# Reading a minibinder's interface with RNA polymerase subunit omega

Our target is the omega subunit of DNA-directed RNA polymerase from Planctomycetota, or possibly one domain of it. The site is a mostly helical surface, bordered by loops, that mixes nonpolar, polar and charged side chains.

Target sequence: MYEELKDDALIDKVGGRFKLSTLIQKRLVALMKGAPPLVDLDTKDRIQIVLREIMEDKIYLDLGGNVRTVADRSDQPPPSLSSL

Starting minibinder: PSLRDELRAAFDDPSRVGNAKAKMIELVKAAGSPKELAETLMSIVETLFAVLIEYDRKGMNVADTWEELGDFVGALVKQNGLSPDEIKFLVNQ

Computed backbone of the complex, before any changes:
Amino acid sequence: MYEELKDDALIDKVGGRFKLSTLIQKRLVALMKGAPPLVDLDTKDRIQIVLREIMEDKIYLDLGGNVRTVADRSDQPPPSLSSL
Amino acid sequence: PSLRDELRAAFDDPSRVGNAKAKMIELVKAAGSPKELAETLMSIVETLFAVLIEYDRKGMNVADTWEELGDFVGALVKQNGLSPDEIKFLVNQ
Repeated sequence: MYEELKDDALIDKVGGRFKLSTLIQKRLVALMKGAPPLVDLDTKDRIQIVLREIMEDKIYLDLGGNVRTVADRSDQPPPSLSSL
Repeated sequence: PSLRDELRAAFDDPSRVGNAKAKMIELVKAAGSPKELAETLMSIVETLFAVLIEYDRKGMNVADTWEELGDFVGALVKQNGLSPDEIKFLVNQ
């Protein structure tokens, strides 16, 4: 069970249960594709890494639904959630 | 077949991604009110998330399928005229 989607503190930080789910989903994909974790956590569980990244304010979801990091090195707009 | 079953099939066989997408459309079309639609969309997101965790913990490389389905779900939410804030409000009533 993905009880992290029911965590009121995380929900409030991100701005909604759906927004929290979207942020987690997109960050998991990034980590699977080789993005470096922004936290130092001794685990292989990518969901735990993402949750820590949210709690430490390392990532957020912008108004367009794209994952942003506070340490974004490129200053390029992230990919949009608009294809389909 | 349930959405969970269709999602597992899609992660097992990427050629079946279209079946999972069709199931999501079916569920959205069956919603009879804005509240039911918001609940359905949230359930779709939660189910996709649960299946991803299952497959990631099995060590399967499913990132491309996950991205395609996640992008589809985002587009599905957008096409039905609900913002993330409207979904939050409706689900929390």

All structures and binding effects here are computed predictions, not measurements. Each step mutates the current lead, the best design so far, and is judged against it.

## Step 1: L52K

Problem: Can you tell me whether L52K, in binder helix 3, damages the predicted interface?

Solution: Yes, binding is predicted to suffer. Neither design settles reliably on the target, so no contacts can explain the cost of exchanging a nonpolar leucine for a charged lysine. The starting design remains the current lead.

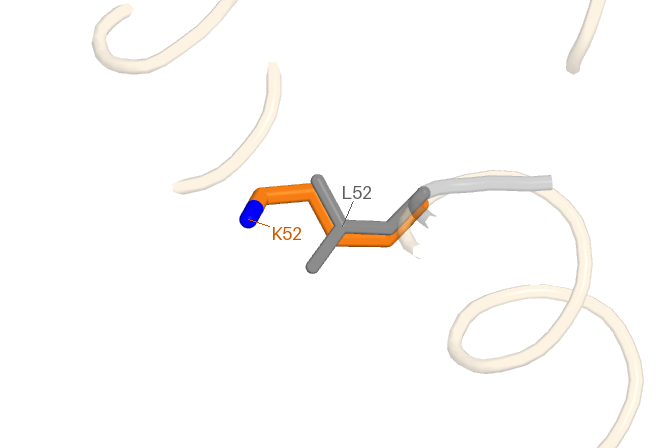
L52K, with the old binder overlaid on the new pose and no target residue near enough to draw; close-ups show old side chains gray, new ones orange and target residues blue. These views use one predicted model apiece and draw its polar contacts as dashes; the text follows the consensus of the predictions, so the two can differ.

## Step 2: W66A

Problem: The W66A variant and the current lead are predicted to bind about equally. True or false?

Solution: False; the variant is predicted to bind far better. With Trp66 in helix 4, the binder has no dependable placement. With Ala66 it docks, and that residue makes a backbone hydrogen bond to target Gln25. The bulky indole probably keeps the helix from approaching closely. We carry W66A forward.

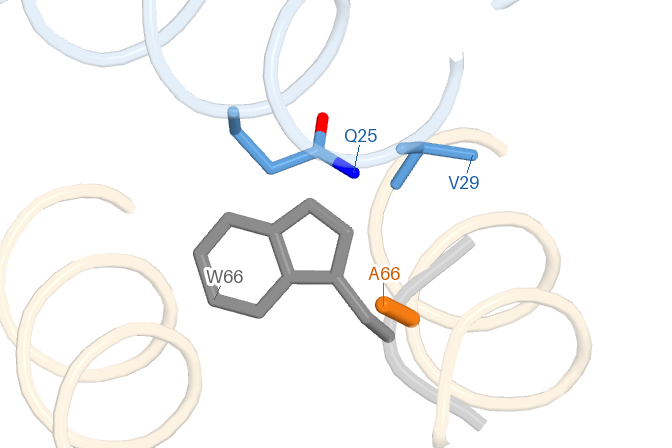
W66A beside target Gln25 and Val29.

## Step 3: M42L and E46F

Problem: Do M42L and E46F, both in helix 3, help or hurt?

Solution: They hurt predicted binding. Binder Met42 touches target Arg17 and Phe18, while Leu42 here touches only Phe18. Binder Glu46 forms a salt bridge with Arg17; Phe46 instead lies against target Met1, Leu5, Arg17 and Ser21.

Binder Ala50 gains contact with target Tyr2, but binder Val45, Phe49 and Leu52 lose target Ser21, Ile47 and Met32, respectively. The lost charge pair or the shifted packing may be responsible. We keep the current lead.

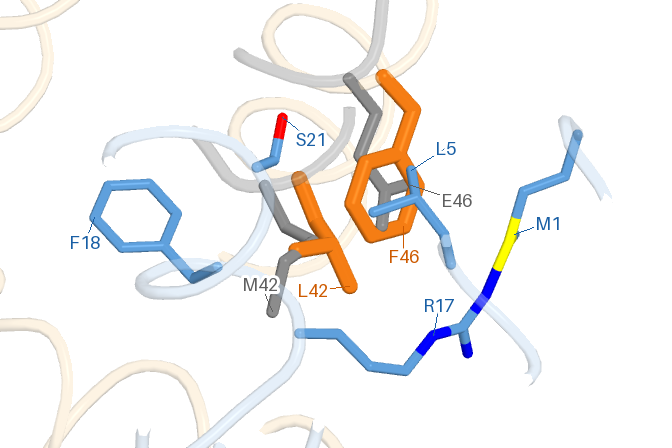
M42L and E46F with target Met1, Leu5, Arg17, Phe18 and Ser21.

## Step 4: M42L

Problem: Does M42L alone damage the interface?

Solution: No, it is predicted to benefit binding, and it joins the current lead. Leu42 rests against target Arg17 and Phe18, just as methionine does. The contacts do not explain the gain, though a less flexible side chain may cost less to hold in place. This result points to E46F as the harmful mutation in step 3.

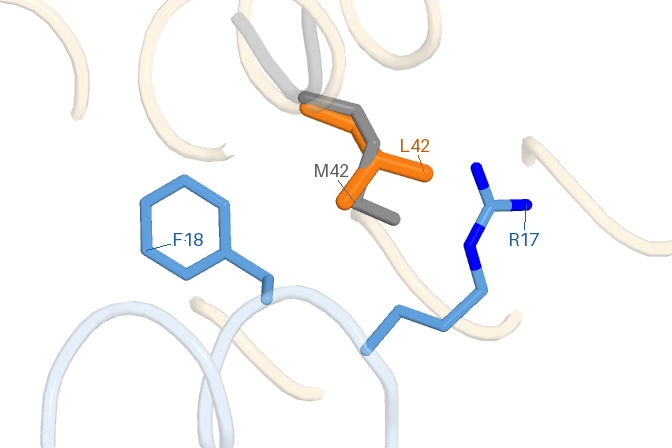
M42L next to target Arg17 and Phe18.

## Step 5: K88R

Problem: K88R, in helix 5, leaves predicted binding about where it is. True or false?

Solution: True, the two are expected to bind about equally. Binder Lys88 touches target Gly15. Arg88 also reaches Gly16 and forms a salt bridge with target Asp12, while binder Val73 gains contact with target Phe18. Competition from water may limit the value of the new charge pair. Lys88 stays.

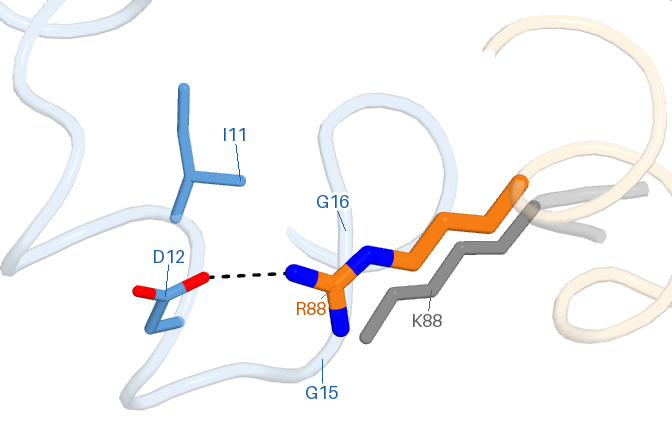
K88R with target Ile11, Asp12, Gly15 and Gly16.

## Step 6: V45N and F49L

Problem: Does combining V45N and F49L in helix 3 help or hurt?

Solution: It helps, according to the prediction. Binder Val45 sits against target Phe18 and Ser21. Asn45 keeps the Phe18 packing and adds hydrogen bonds to that residue's backbone and to Ser21 and Thr22. An amide can both donate and accept hydrogen bonds, which plausibly suits this polar patch.

Binder Phe49 touches target Tyr2, Leu5, Ile24 and Ile47; the smaller Leu49 touches Leu5, Ser21, Ile24 and Gln25. Binder Val62 loses target Met32. We cannot divide the credit, and both mutations enter the current lead.

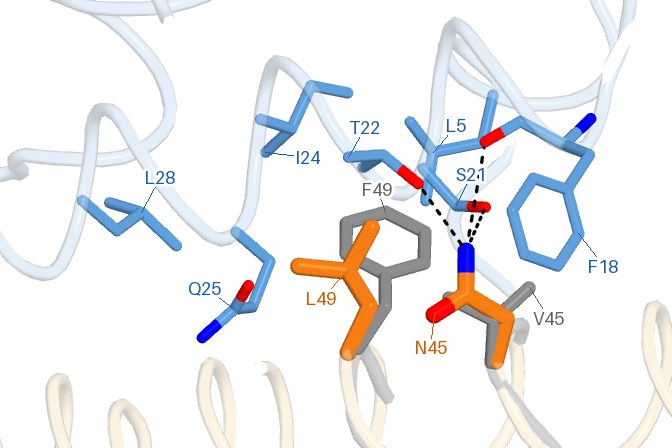
V45N and F49L among target Leu5, Phe18, Ser21, Thr22, Ile24 and Gln25.

## Step 7: I53L

Problem: Would you say that I53L, in helix 3, damages the interface?

Solution: No, binding is expected to hold. Binder Ile53 contacts target Tyr2 and Ile47, whereas Leu53 contacts Leu28 and Ile47. Binder Asp56 gains target Met32, but binder Arg57 loses its hydrogen bond to Tyr2 and its salt bridge with target Asp45. These changes may roughly cancel. We retain Ile53.

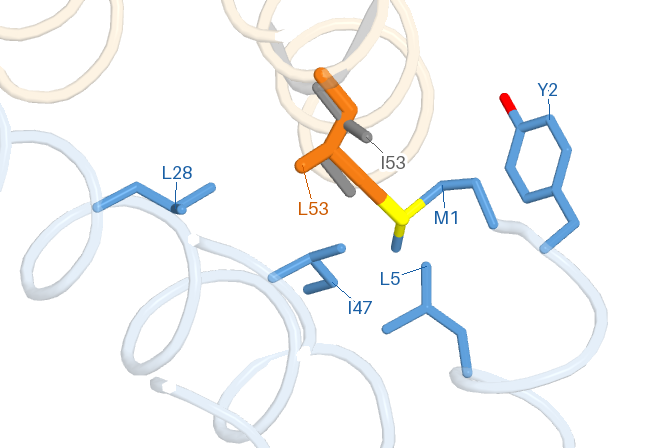
I53L with target Tyr2, Leu5, Leu28 and Ile47.

## Step 8: L41F and L52I

Problem: A variant with L41F and L52I, both in helix 3, roughly matches the current lead. True or false?

Solution: True, predicted binding is similar. Binder residue 41 only grazes target Phe18 in either form. Binder Leu52 spans target Gln25, Leu28 and Met32, while Ile52 keeps only Gln25, and binder Ala66 loses its hydrogen bond. Perhaps in compensation, binder Asp56 and Val62 reach target Met32, and binder Lys88 reaches target Gly16. Neither mutation is kept.

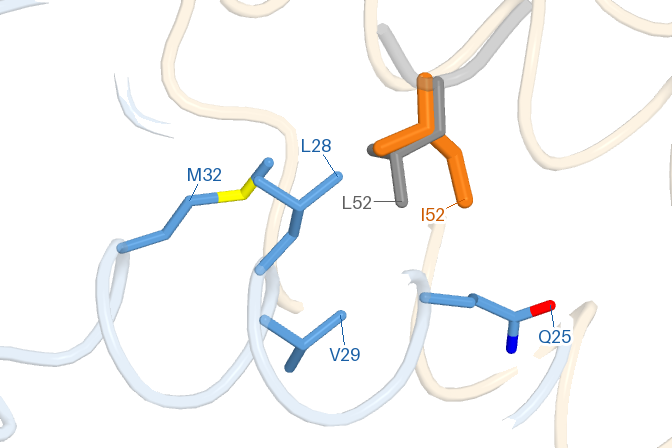
L52I facing target Gln25, Leu28, Val29 and Met32.

## Step 9: R57H

Problem: Does R57H, in helix 3, help or hurt?

Solution: Neither, in the prediction. Binder Arg57 leans on target Tyr2, hydrogen-bonds to it and forms a salt bridge with target Asp45. The shorter His57 makes only a hydrogen bond to Asp45. Arginine's extra contacts therefore seem dispensable, but the current lead stands.

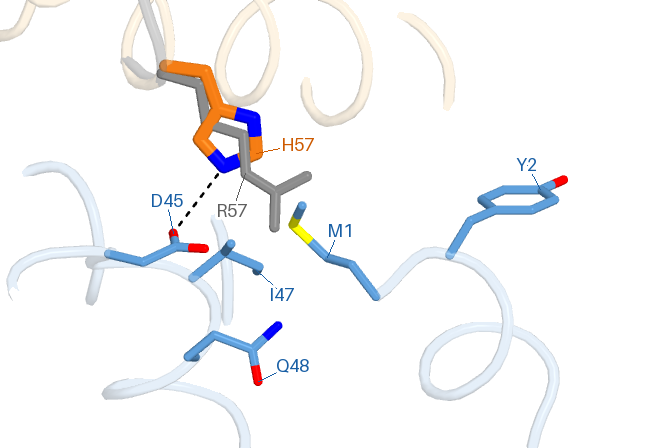
R57H near target Tyr2, Asp45, Ile47 and Gln48.

## Step 10: P84I

Problem: Is P84I, in helix 5, harmful to the interface?

Solution: No, modelled binding holds. Proline and isoleucine both nestle against target Phe18 and Lys19, suggesting that either supplies enough nonpolar surface. Binder Asp85 loses its salt bridge with Lys19 at no evident net cost. We keep Pro84.

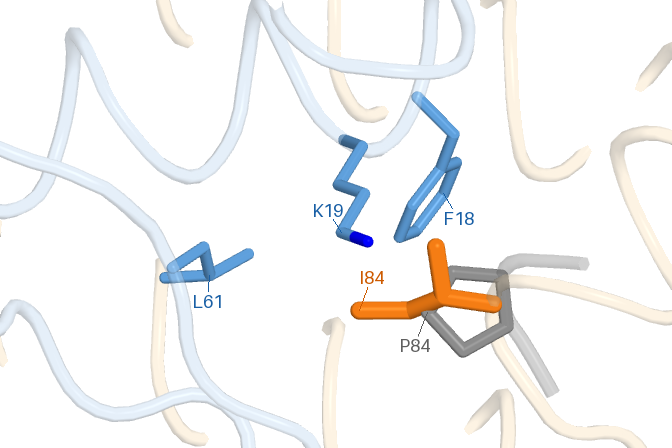
P84I with target Phe18, Lys19 and Leu61.

## Step 11: A63F

Problem: A63F, in helix 4, makes little difference to predicted binding. True or false?

Solution: True, the computed result is about the same. Binder Phe63 meets target Met32 and Lys33, as alanine already does, and binder Asp64 loses its salt bridge with Lys33. There appears to be room for a ring, but it finds no new partner. Ala63 remains.

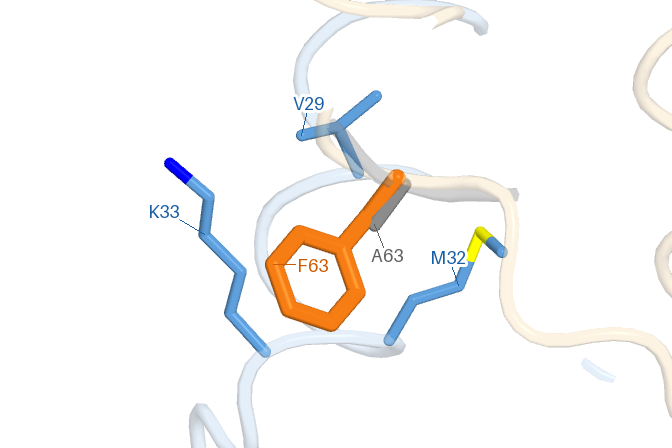
A63F alongside target Val29, Met32 and Lys33.

## Step 12: E46D and I87Y

Problem: Do E46D in helix 3 and I87Y in helix 5 help or hurt?

Solution: Together they are predicted to hurt. Binder Asp46 preserves the salt bridge with target Arg17 and gains a hydrogen bond to target Ser21, while binder Asn45 loses its own bond to that serine. Binder Tyr87 contacts target Phe18 as isoleucine does, but binder Pro84 loses touch with that ring. The shorter acid may disturb the polar network, or tyrosine may crowd its neighbours; this pair cannot tell us which. We drop both.

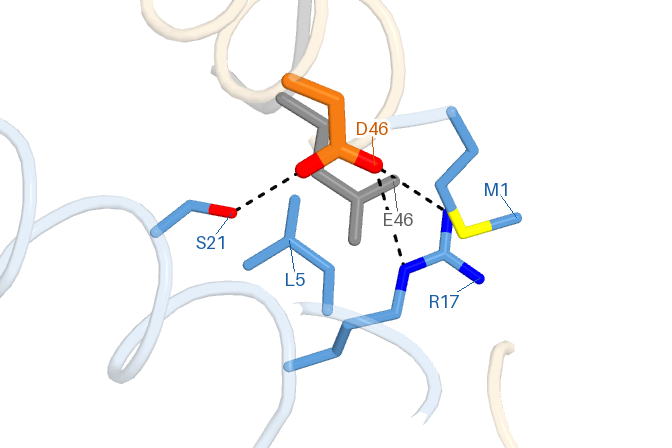
E46D with target Met1, Leu5, Arg17 and Ser21.

## Step 13: L42I and R57K

Problem: Can you tell whether L42I and R57K, in helix 3, damage the interface?

Solution: They do not; predicted binding holds. Binder Ile42 retains leucine's contacts with target Arg17 and Phe18, and binder Lys57 reproduces arginine's interactions with target Tyr2 and Asp45. Each mutation conserves the chemistry, which probably explains the tie. The current lead is unchanged.

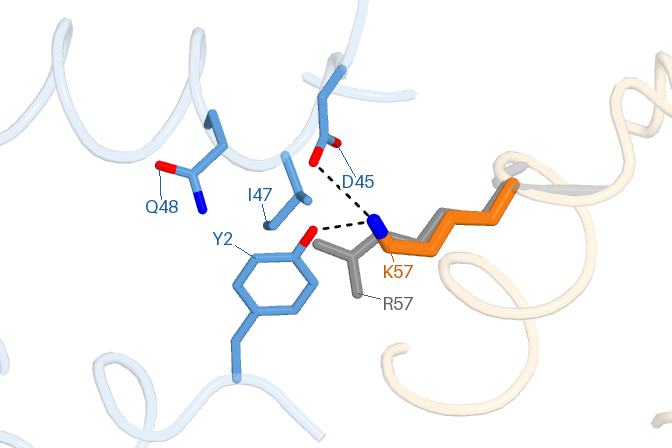
R57K beside target Tyr2, Asp45, Ile47 and Gln48.

## Step 14: L42F

Problem: The L42F variant is expected to bind about as well as the current lead. True or false?

Solution: False; it is predicted to bind worse. Binder Phe42 still touches target Arg17 and Phe18, but binder Asn45, a helical turn away, loses its hydrogen bond to target Ser21. With methionine also trailing leucine, we can infer a preference for a compact, branched side chain. Leu42 stays.

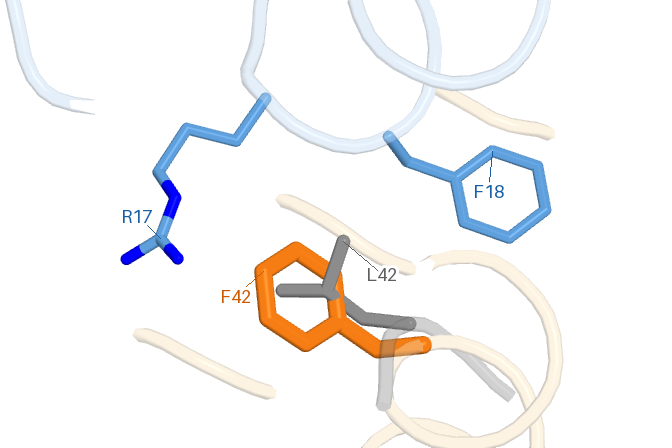
L42F with target Arg17 and Phe18.

## Step 15: E67S and D71Y

Problem: Do E67S and D71Y, in helix 4, help or hurt?

Solution: Neither; computed binding is much the same. Binder Glu67 and Asp71 form salt bridges with target Lys33 and Lys26, respectively. Ser67 merely brushes target Gln25, Val29 and Lys33, and Tyr71 finds no lasting partner. These charge pairs seem to add little, perhaps because water serves the lysines nearly as well. We adopt neither mutation.

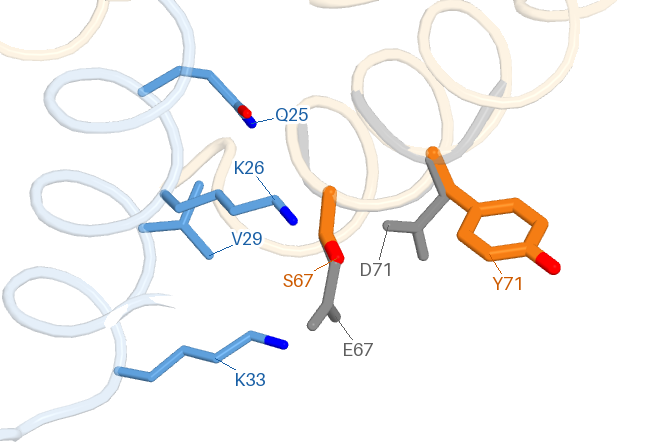
E67S and D71Y with target Gln25, Lys26, Val29 and Lys33.

## Step 16: L49K and R57Y

Problem: Does the interface suffer from L49K and R57Y in helix 3?

Solution: No, binding is predicted to hold. Compared with leucine, binder Lys49 loses target Leu5 but keeps Ser21, Ile24 and Gln25, presumably through its hydrocarbon stem. Binder Tyr57 gives up target Tyr2 and the salt bridge, instead hydrogen-bonding to target Asp45 and lying against Asp45 and Ile47.

Elsewhere, binder Asn45 trades its bond to Ser21 for bonds to Gln25, binder Ala66 loses its Gln25 bond, and binder Glu46 adds packing against target Arg17. The current lead stays.

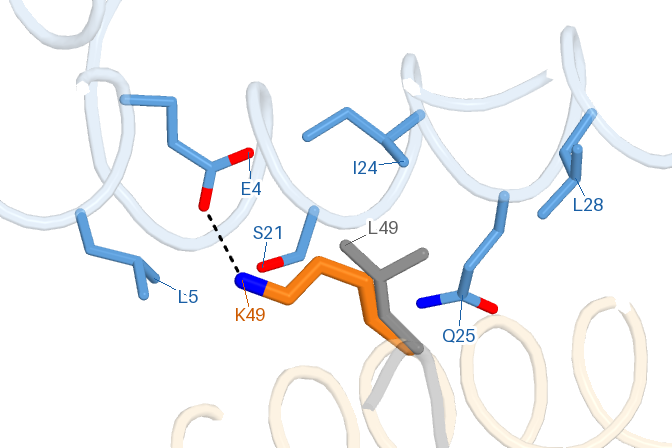
L49K among target Glu4, Leu5, Ser21, Ile24, Gln25 and Leu28.

## Step 17: A66I

Problem: The A66I variant and the current lead have similar predicted binding. True or false?

Solution: True, they are modelled as about equal. Binder Ile66 exchanges alanine's backbone hydrogen bond to target Gln25 for packing against target Val29. Binder Asn45 again switches from target Ser21 to Gln25, binder Glu46 adds packing against target Arg17, and binder Asp64 loses its salt bridge with target Lys33. Position 66 apparently accepts moderate bulk, though not tryptophan. We keep Ala66.

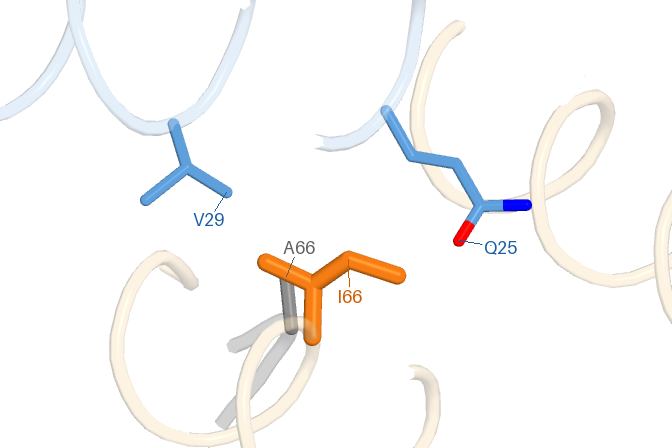
A66I next to target Gln25 and Val29.

## Step 18: K88Y

Problem: Does K88Y help or hurt?

Solution: Neither, as predicted binding hardly moves. Binder Lys88 touches target Gly15, and Tyr88 touches Gly16 in the same loop. Lysine, arginine and tyrosine all fare alike, suggesting a permissive position. Lys88 remains.

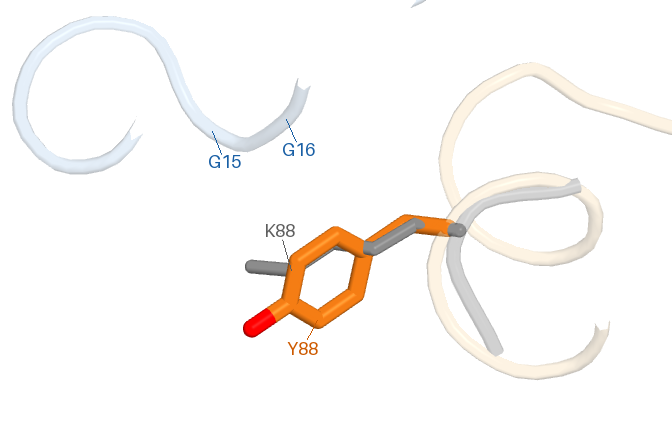
K88Y near target Gly15 and Gly16.

## What this target wants from a binder

The best design overall carries M42L, V45N, F49L and W66A. It is predicted to bind far better than the start, with a confidently modelled interface.

Final sequence: PSLRDELRAAFDDPSRVGNAKAKMIELVKAAGSPKELAETLLSINETLLAVLIEYDRKGMNVADTAEELGDFVGALVKQNGLSPDEIKFLVNQ

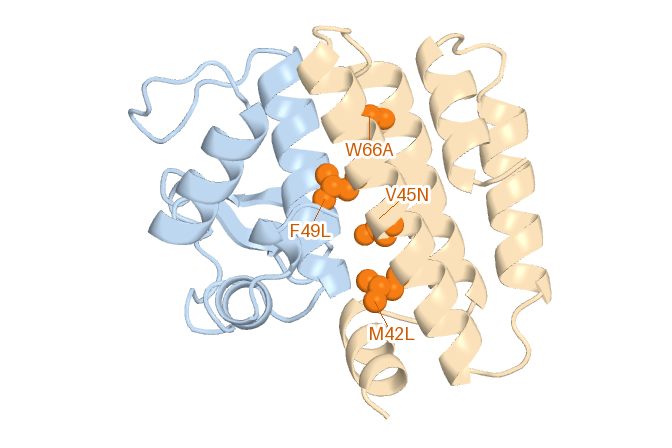
The whole final complex, with the target pale blue, the binder pale orange and side chains that differ from the start as orange spheres.

The predictions favor nonpolar cover around target Phe18, supplied by binder Leu42, Val73, Val77, Pro84 and Ile87. Along helix 3, they favor a branched aliphatic residue at 42, glutamate at 46 facing target Arg17, and Asn45 together with Leu49 against the target stretch from Phe18 to Gln25. Binder Leu52 and Ile53 extend the packing toward target Met32 and Ile47. In helix 4, alanine or isoleucine suits position 66.

Binder positions 57, 63, 67, 71, 84 and 88 tolerate the substitutions tried, and gaining or losing their salt bridges has little predicted effect. The predictions argue against phenylalanine at 42 or 46, lysine at 52 (tried only in the starting design), the combination of E46D and I87Y, and above all tryptophan at 66.